# A helical minibinder against a DUF5348 protein

The target is a DUF5348 domain-containing protein from Paenibacillus, and the sequence used may be a single domain of it. The site spans a helical patch rich in acidic residues, a set of strands and an adjoining loop. A 73-residue minibinder meets it with two helices.

Target sequence: MTKDTMLQELLNLEVQLKEITHGLRQIEDTWSDHFDPADPDDMYLCSTFAKVEDKLSAVRRLIQGIGAQVIAQGTLIKNADGQYAIGNTGIMLTAGSAVEVLFRSSEQDAEWIESGVELCGEEYTLTGFPRLDLEGLTVRVKQYPSE

Starting binder: MRYSLREYRKRYARFEDMLAITARLIQKAERNGKAGSKLGKQLRENYAEYARRFGRFKVEMEADLAERAAARQ

All structures and outcomes here come from computation, not measurement. Each step applies one or more substitutions to the running best and is judged against it.

## The target's Gly128–Asp133 loop

Step 1 makes one change to the binder, N46F, and the predicted outcome is a large decline. The binder's Asn46, in helix 2, hydrogen-bonds to the backbone of target Gly128 and Arg131. Phenylalanine lies against target Phe129, Pro130 and Leu132 but cannot make those bonds, which suggests that this loop needs a polar partner.

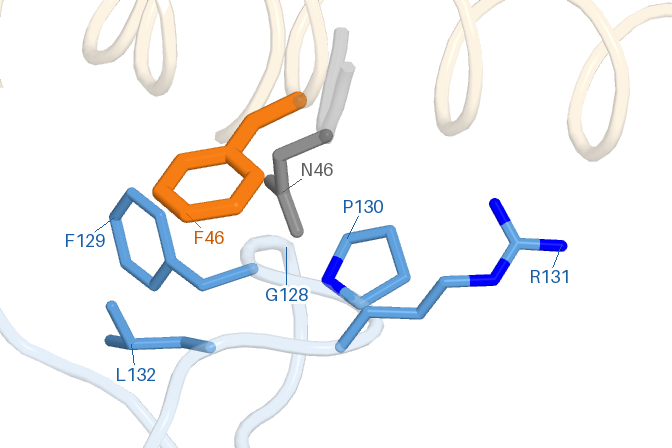
N46F beside target residues Gly128 to Leu132, with the old side chain gray, the new one orange and the target blue. Here and below, any dashes link polar atoms that lie close in one sampled model; a bond that most other predictions lack is treated as absent in the text.

Step 2 checks A13R+E49V in silico, and it looks like an upgrade. In helix 1, where alanine had no lasting contact, Arg13 reaches target Ala58 and takes over the salt bridge to target Asp54 from the binder's Arg9. In helix 2, Val49 rests on target Pro130 and Arg131 as glutamate did. Either substitution may be responsible, and both enter the running best.

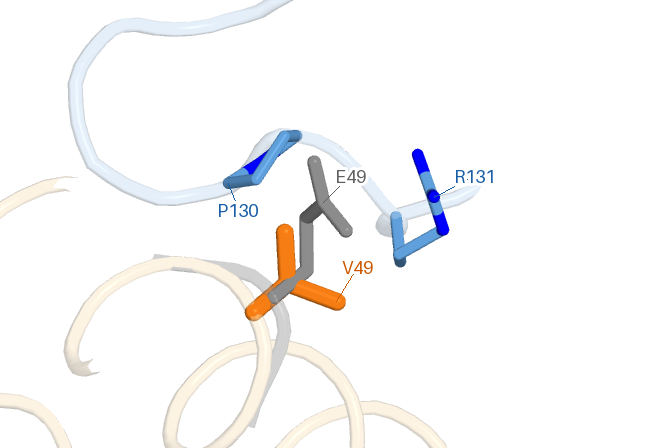
E49V with target Pro130 and Arg131.

In step 3, L39M+N46E+V49Y produces essentially unaltered predicted binding. Met39 keeps the contact with target Phe103, and Tyr49 those with target Pro130 and Arg131. Glu46 hydrogen-bonds to the backbone of target Arg131 and Leu132, plausibly preserving asparagine's role. The running best stands.

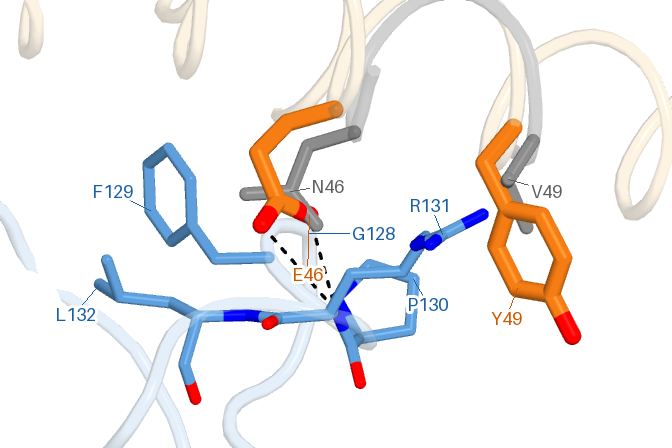
N46E and V49Y with target residues Gly128 to Leu132.

## The charged side chains of helix 1

In step 4, R9S+R14D weakens predicted binding. The binder's Arg9 had paired with target Glu28 and touched target Ala50, while its Arg14 grazed target Thr127. Neither replacement holds a contact, and the binder's Arg6 loses its salt bridge to target Asp29. Removing positive charge near an acidic surface is a likely cause.

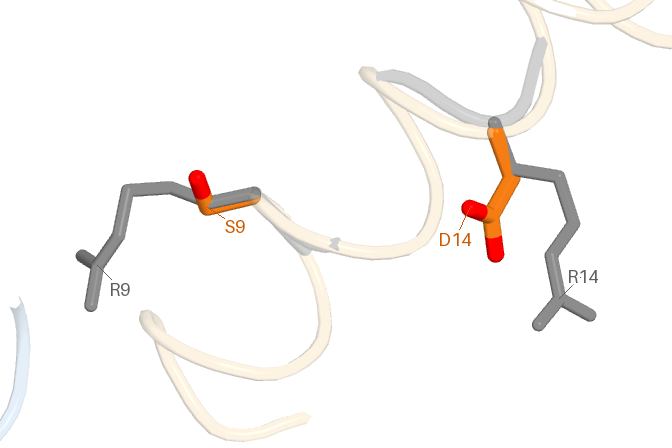
R9S and R14D, with the old binder laid onto the new pose and no target residue near enough to draw.

Step 5 introduces T22Q+R24I+N46F, and the computed result is a decline. Gln22 gains a hydrogen bond to the backbone of target Gly128. However, Ile24 gives up arginine's salt bridge to target Glu111, and Phe46 again forfeits hydrogen bonding to the loop. Either loss could outweigh the gain.

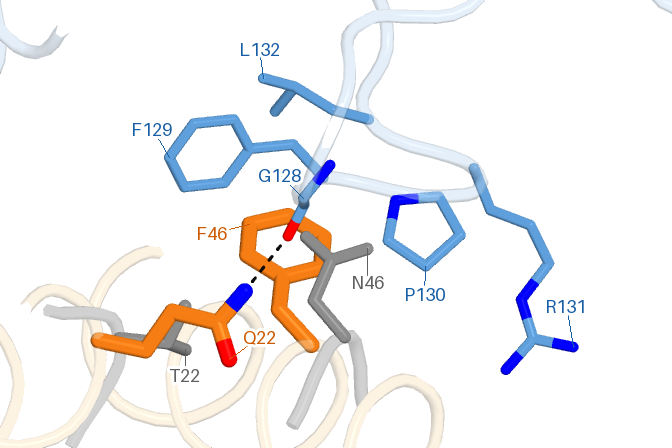
N46F and T22Q with target residues Gly128 to Leu132.

Step 6 models K28Y+Q42Y, which looks like a downgrade. The binder's Lys28 had formed salt bridges with Asp109 and Glu111 on the target's strands, whereas tyrosine only brushes that area. Tyr42, in helix 2, hydrogen-bonds to the target backbone from Arg131 to Asp133, apparently without making up for the lost charge pairing.

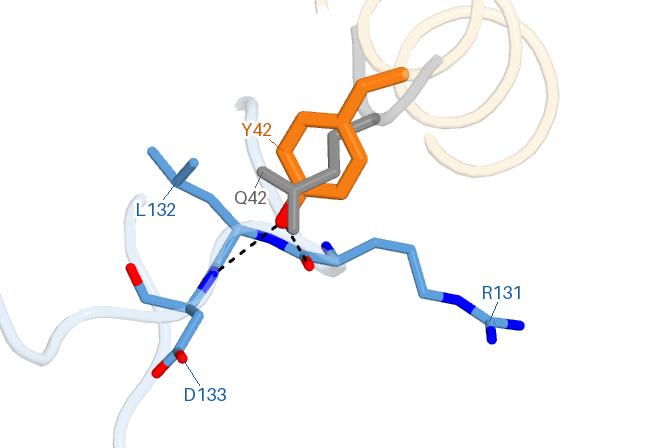
Q42Y with target Arg131, Leu132 and Asp133.

What R13E+A29K produces in step 7 is much weaker predicted binding. Glu13 loses the contacts with target Asp54 and Ala58, probably because it brings a negative charge toward the aspartate. The binder's Arg6 also lets go of target Arg25 and Asp29. Lys29, late in helix 1, merely skims target Arg104 and Ser105.

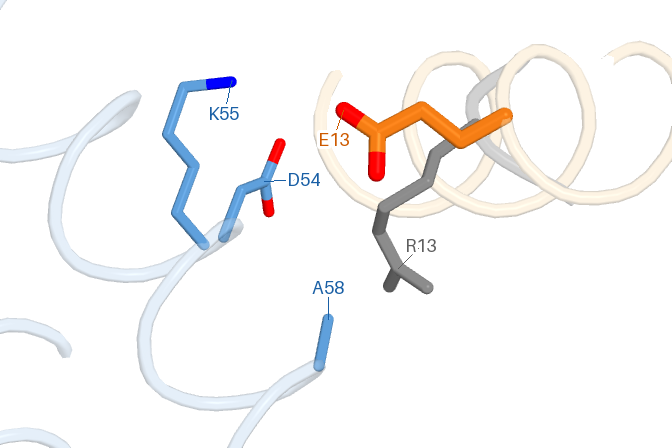
R13E with target Asp54, Lys55 and Ala58.

In step 8, R6K+K28V+R53I sharply weakens predicted binding, and no reliable pose emerges. In the running best, Arg6 bridges target Glu28 and Asp29 and hydrogen-bonds to the backbone of target Arg25. The binder's Lys28 pairs with the acidic strands, and its Arg53 lies on target Pro130. Valine cannot pair with acids and lysine offers fewer hydrogen bonds than arginine, but the blame cannot be apportioned.

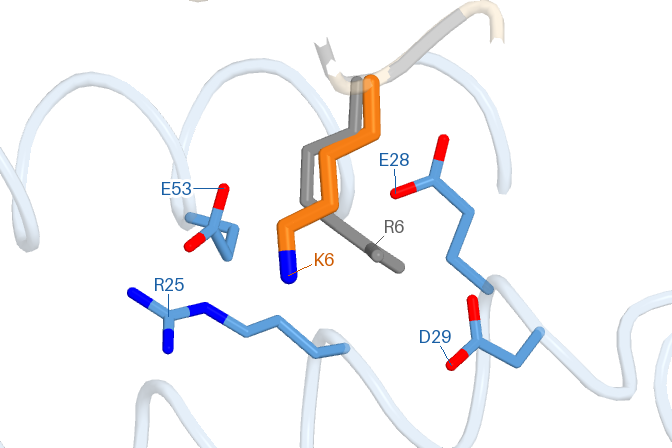
R6K with target Arg25, Glu28, Asp29 and Glu53, the variant laid onto the earlier design's pose.

## The connecting loop and the faces of both helices

Step 9 changes the loop between the binder's helices with K34R, and the predicted outcome is no real change. Both side chains barely reach target Ser105, so the position appears peripheral. The lysine stays.

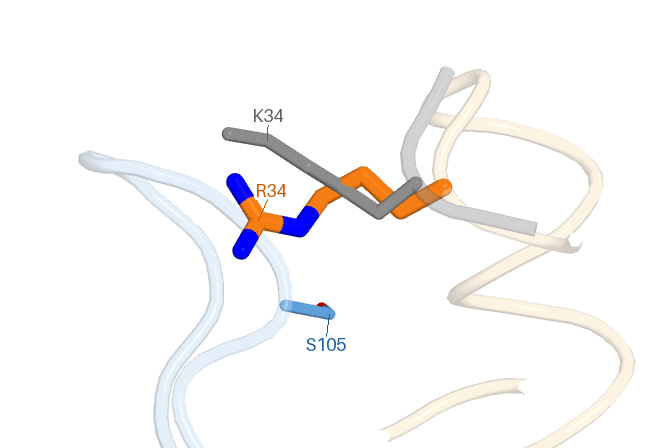
K34R with target Ser105.

Step 10 checks K28Y+L43E+E45V in silico, and it looks like a major downgrade, with no dependable placement of the binder. The substitutions remove the salt bridges from binder Lys28 to the strands and from binder Glu45 to target Arg131. They also put a charge where Leu43 had lightly touched target Phe103 and Phe129, a setting that probably suits a nonpolar group.

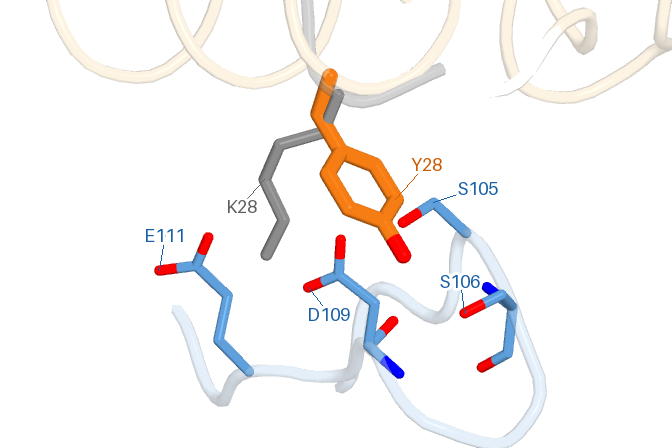
K28Y with target Ser105, Ser106, Asp109 and Glu111, the variant laid onto the earlier design's pose.

In step 11, T22V produces tighter predicted binding. The binder's Thr22, in helix 1, made only glancing contact with target Gly128 and Phe129, while valine settles against the Phe129 ring. The two side chains are similar in shape, so the benefit likely comes from offering an aromatic surface a methyl group instead of a hydroxyl. Val22 joins the running best.

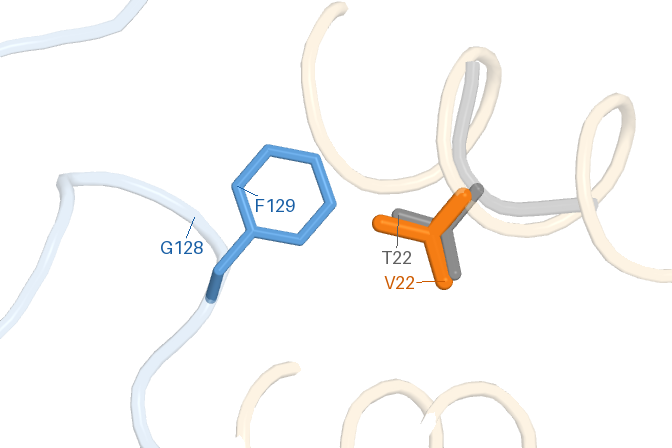
T22V with target Gly128 and Phe129.

In step 12, R6F+K38D+L43D greatly weakens predicted binding. Phe6 still leans on target Arg25 but loses the backbone hydrogen bond and the salt bridges to target Glu28 and Asp29. In helix 2, Asp38 abandons lysine's pairing with target Asp133, and Asp43 withdraws from the target's phenylalanines. Each substitution is a plausible contributor.

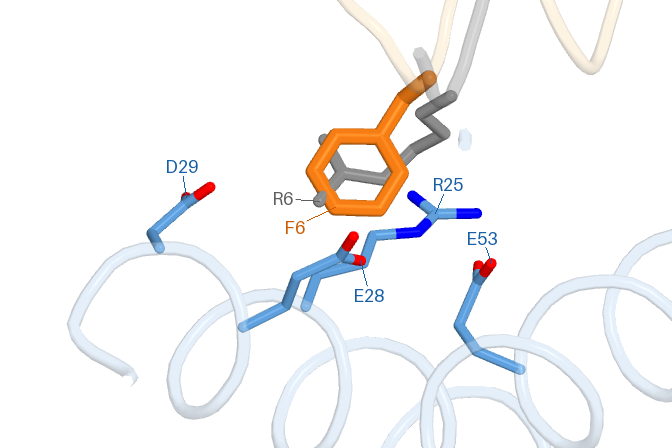
R6F with target Arg25, Glu28, Asp29 and Glu53.

Step 13 shortens a side chain at the end of helix 1 with N32A, and computed binding stays about level. Alanine loses asparagine's hydrogen bond to target Ser105, suggesting that this bond adds little, although a salt bridge also appears between binder Lys10 and target Glu147. Asn32 is retained.

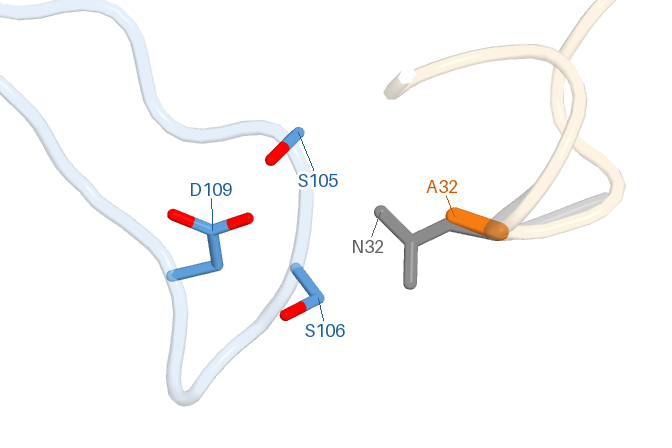
N32A with target Ser105, Ser106 and Asp109.

## The helical patch, the strands and the target's loop

Step 14 models K10R, which looks like a wash. The binder's Lys10 only grazed target Asp54. Arginine forms a salt bridge with target Glu53 but also approaches the positive target Arg25, and the effects may cancel. The running best keeps lysine.

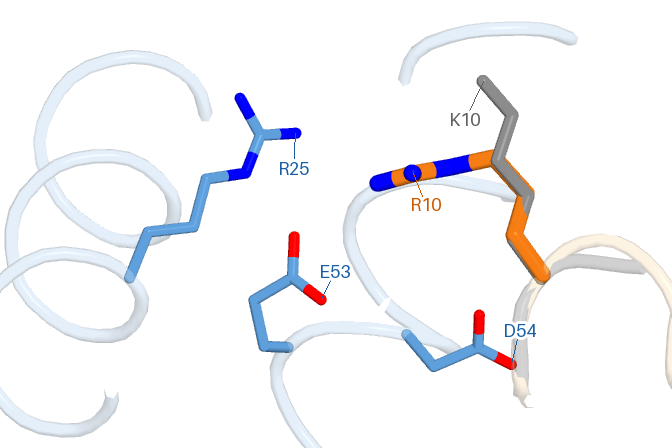
K10R with target Arg25, Glu53 and Asp54.

What K28Y+N46I produces in step 15 is far weaker predicted binding, without a trustworthy pose. Tyrosine lacks the charge that binder Lys28 offers target Asp109 and Glu111, and isoleucine cannot reproduce the hydrogen bonds from binder Asn46 to the target's loop. Losing both polar anchors together may explain the size of the drop.

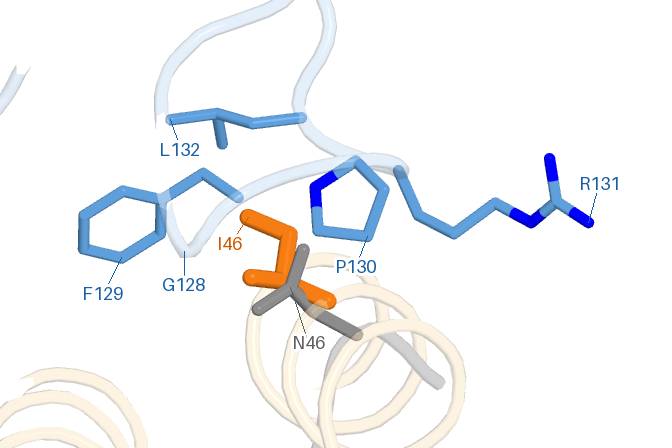
N46I with target residues Gly128 to Leu132, the variant laid onto the earlier design's pose.

In step 16, R13K+L39Y+R53V has little effect on predicted binding and is not kept. Lys13 and Val53 lose their contacts with the target, while Tyr39 turns from target Phe103 and Leu132 toward Ser105. The binder's Arg9 resumes its salt bridge to target Asp54, perhaps covering for Arg13, but the contacts do not fully explain this tolerance.

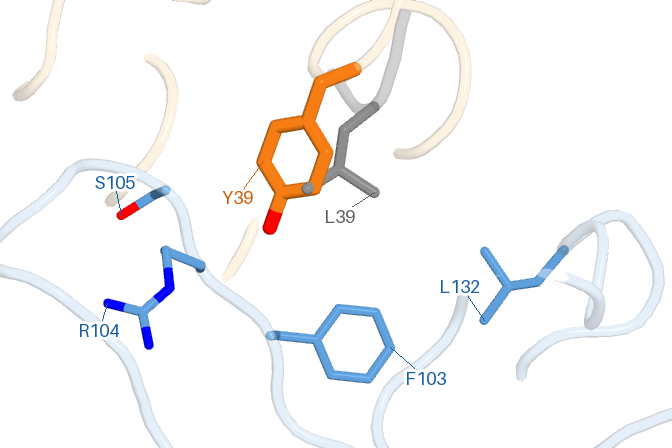
L39Y with target Phe103, Arg104, Ser105 and Leu132.

Step 17 applies A29F+Q42K+N46S, and the predicted outcome is an improvement. Phe29 lies against target Arg104 and Ser105, where alanine made no lasting contact. Lys42 fits more closely than glutamine against target Arg131 and Leu132, despite sharing the arginine's charge. Ser46 loses the hydrogen bond to target Gly128 but keeps the one to the Arg131 backbone, and the binder's Leu43 now rests on target Phe129. Added packing may account for the gain, though no substitution is isolated. All three are carried forward.

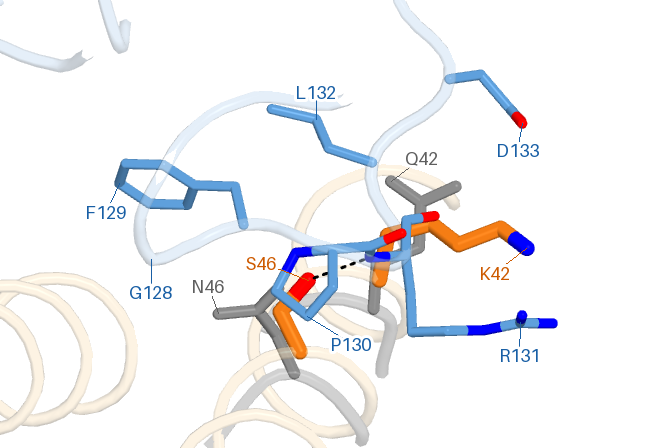
N46S and Q42K with target residues Gly128 to Asp133.

## The interface as a whole

The best design carries A13R+T22V+A29F+Q42K+N46S+E49V. It is predicted to bind far better than the starting design, with a confidently modelled interface.

Final binder: MRYSLREYRKRYRRFEDMLAIVARLIQKFERNGKAGSKLGKKLRESYAVYARRFGRFKVEMEADLAERAAARQ

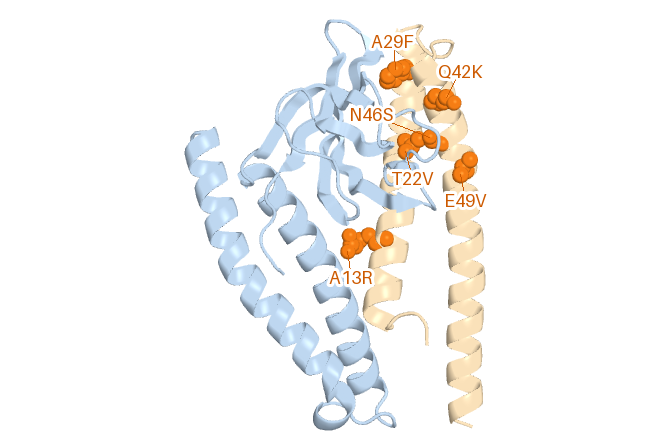
The final complex, with the target pale blue, the binder pale orange and the side chains that differ from the start as orange spheres.

The predictions favor positive side chains along helix 1. The binder's Arg6, Arg9 and Arg13 serve the target's helical acids Glu28, Asp29 and Asp54, while its Arg24 and Lys28 serve target Asp109 and Glu111. Every variant lacking Lys28 fares worse, although each carries other substitutions too.

Around target Phe103, Ile113 and Phe129, they favor nonpolar packing from binder Met18, Ile21, Val22, Leu25, Leu39 and Leu43, with the most direct evidence for Val22. At binder position 46, they favor a polar side chain that can hydrogen-bond to the backbone of target Arg131. Binder positions 10, 32 and 34 tolerate the substitutions tried.

The predictions argue against a bulky hydrophobic residue at binder position 46 and, less directly, against acids at positions 13 and 43 or uncharged replacements for the basic residues that pair with the target's acids.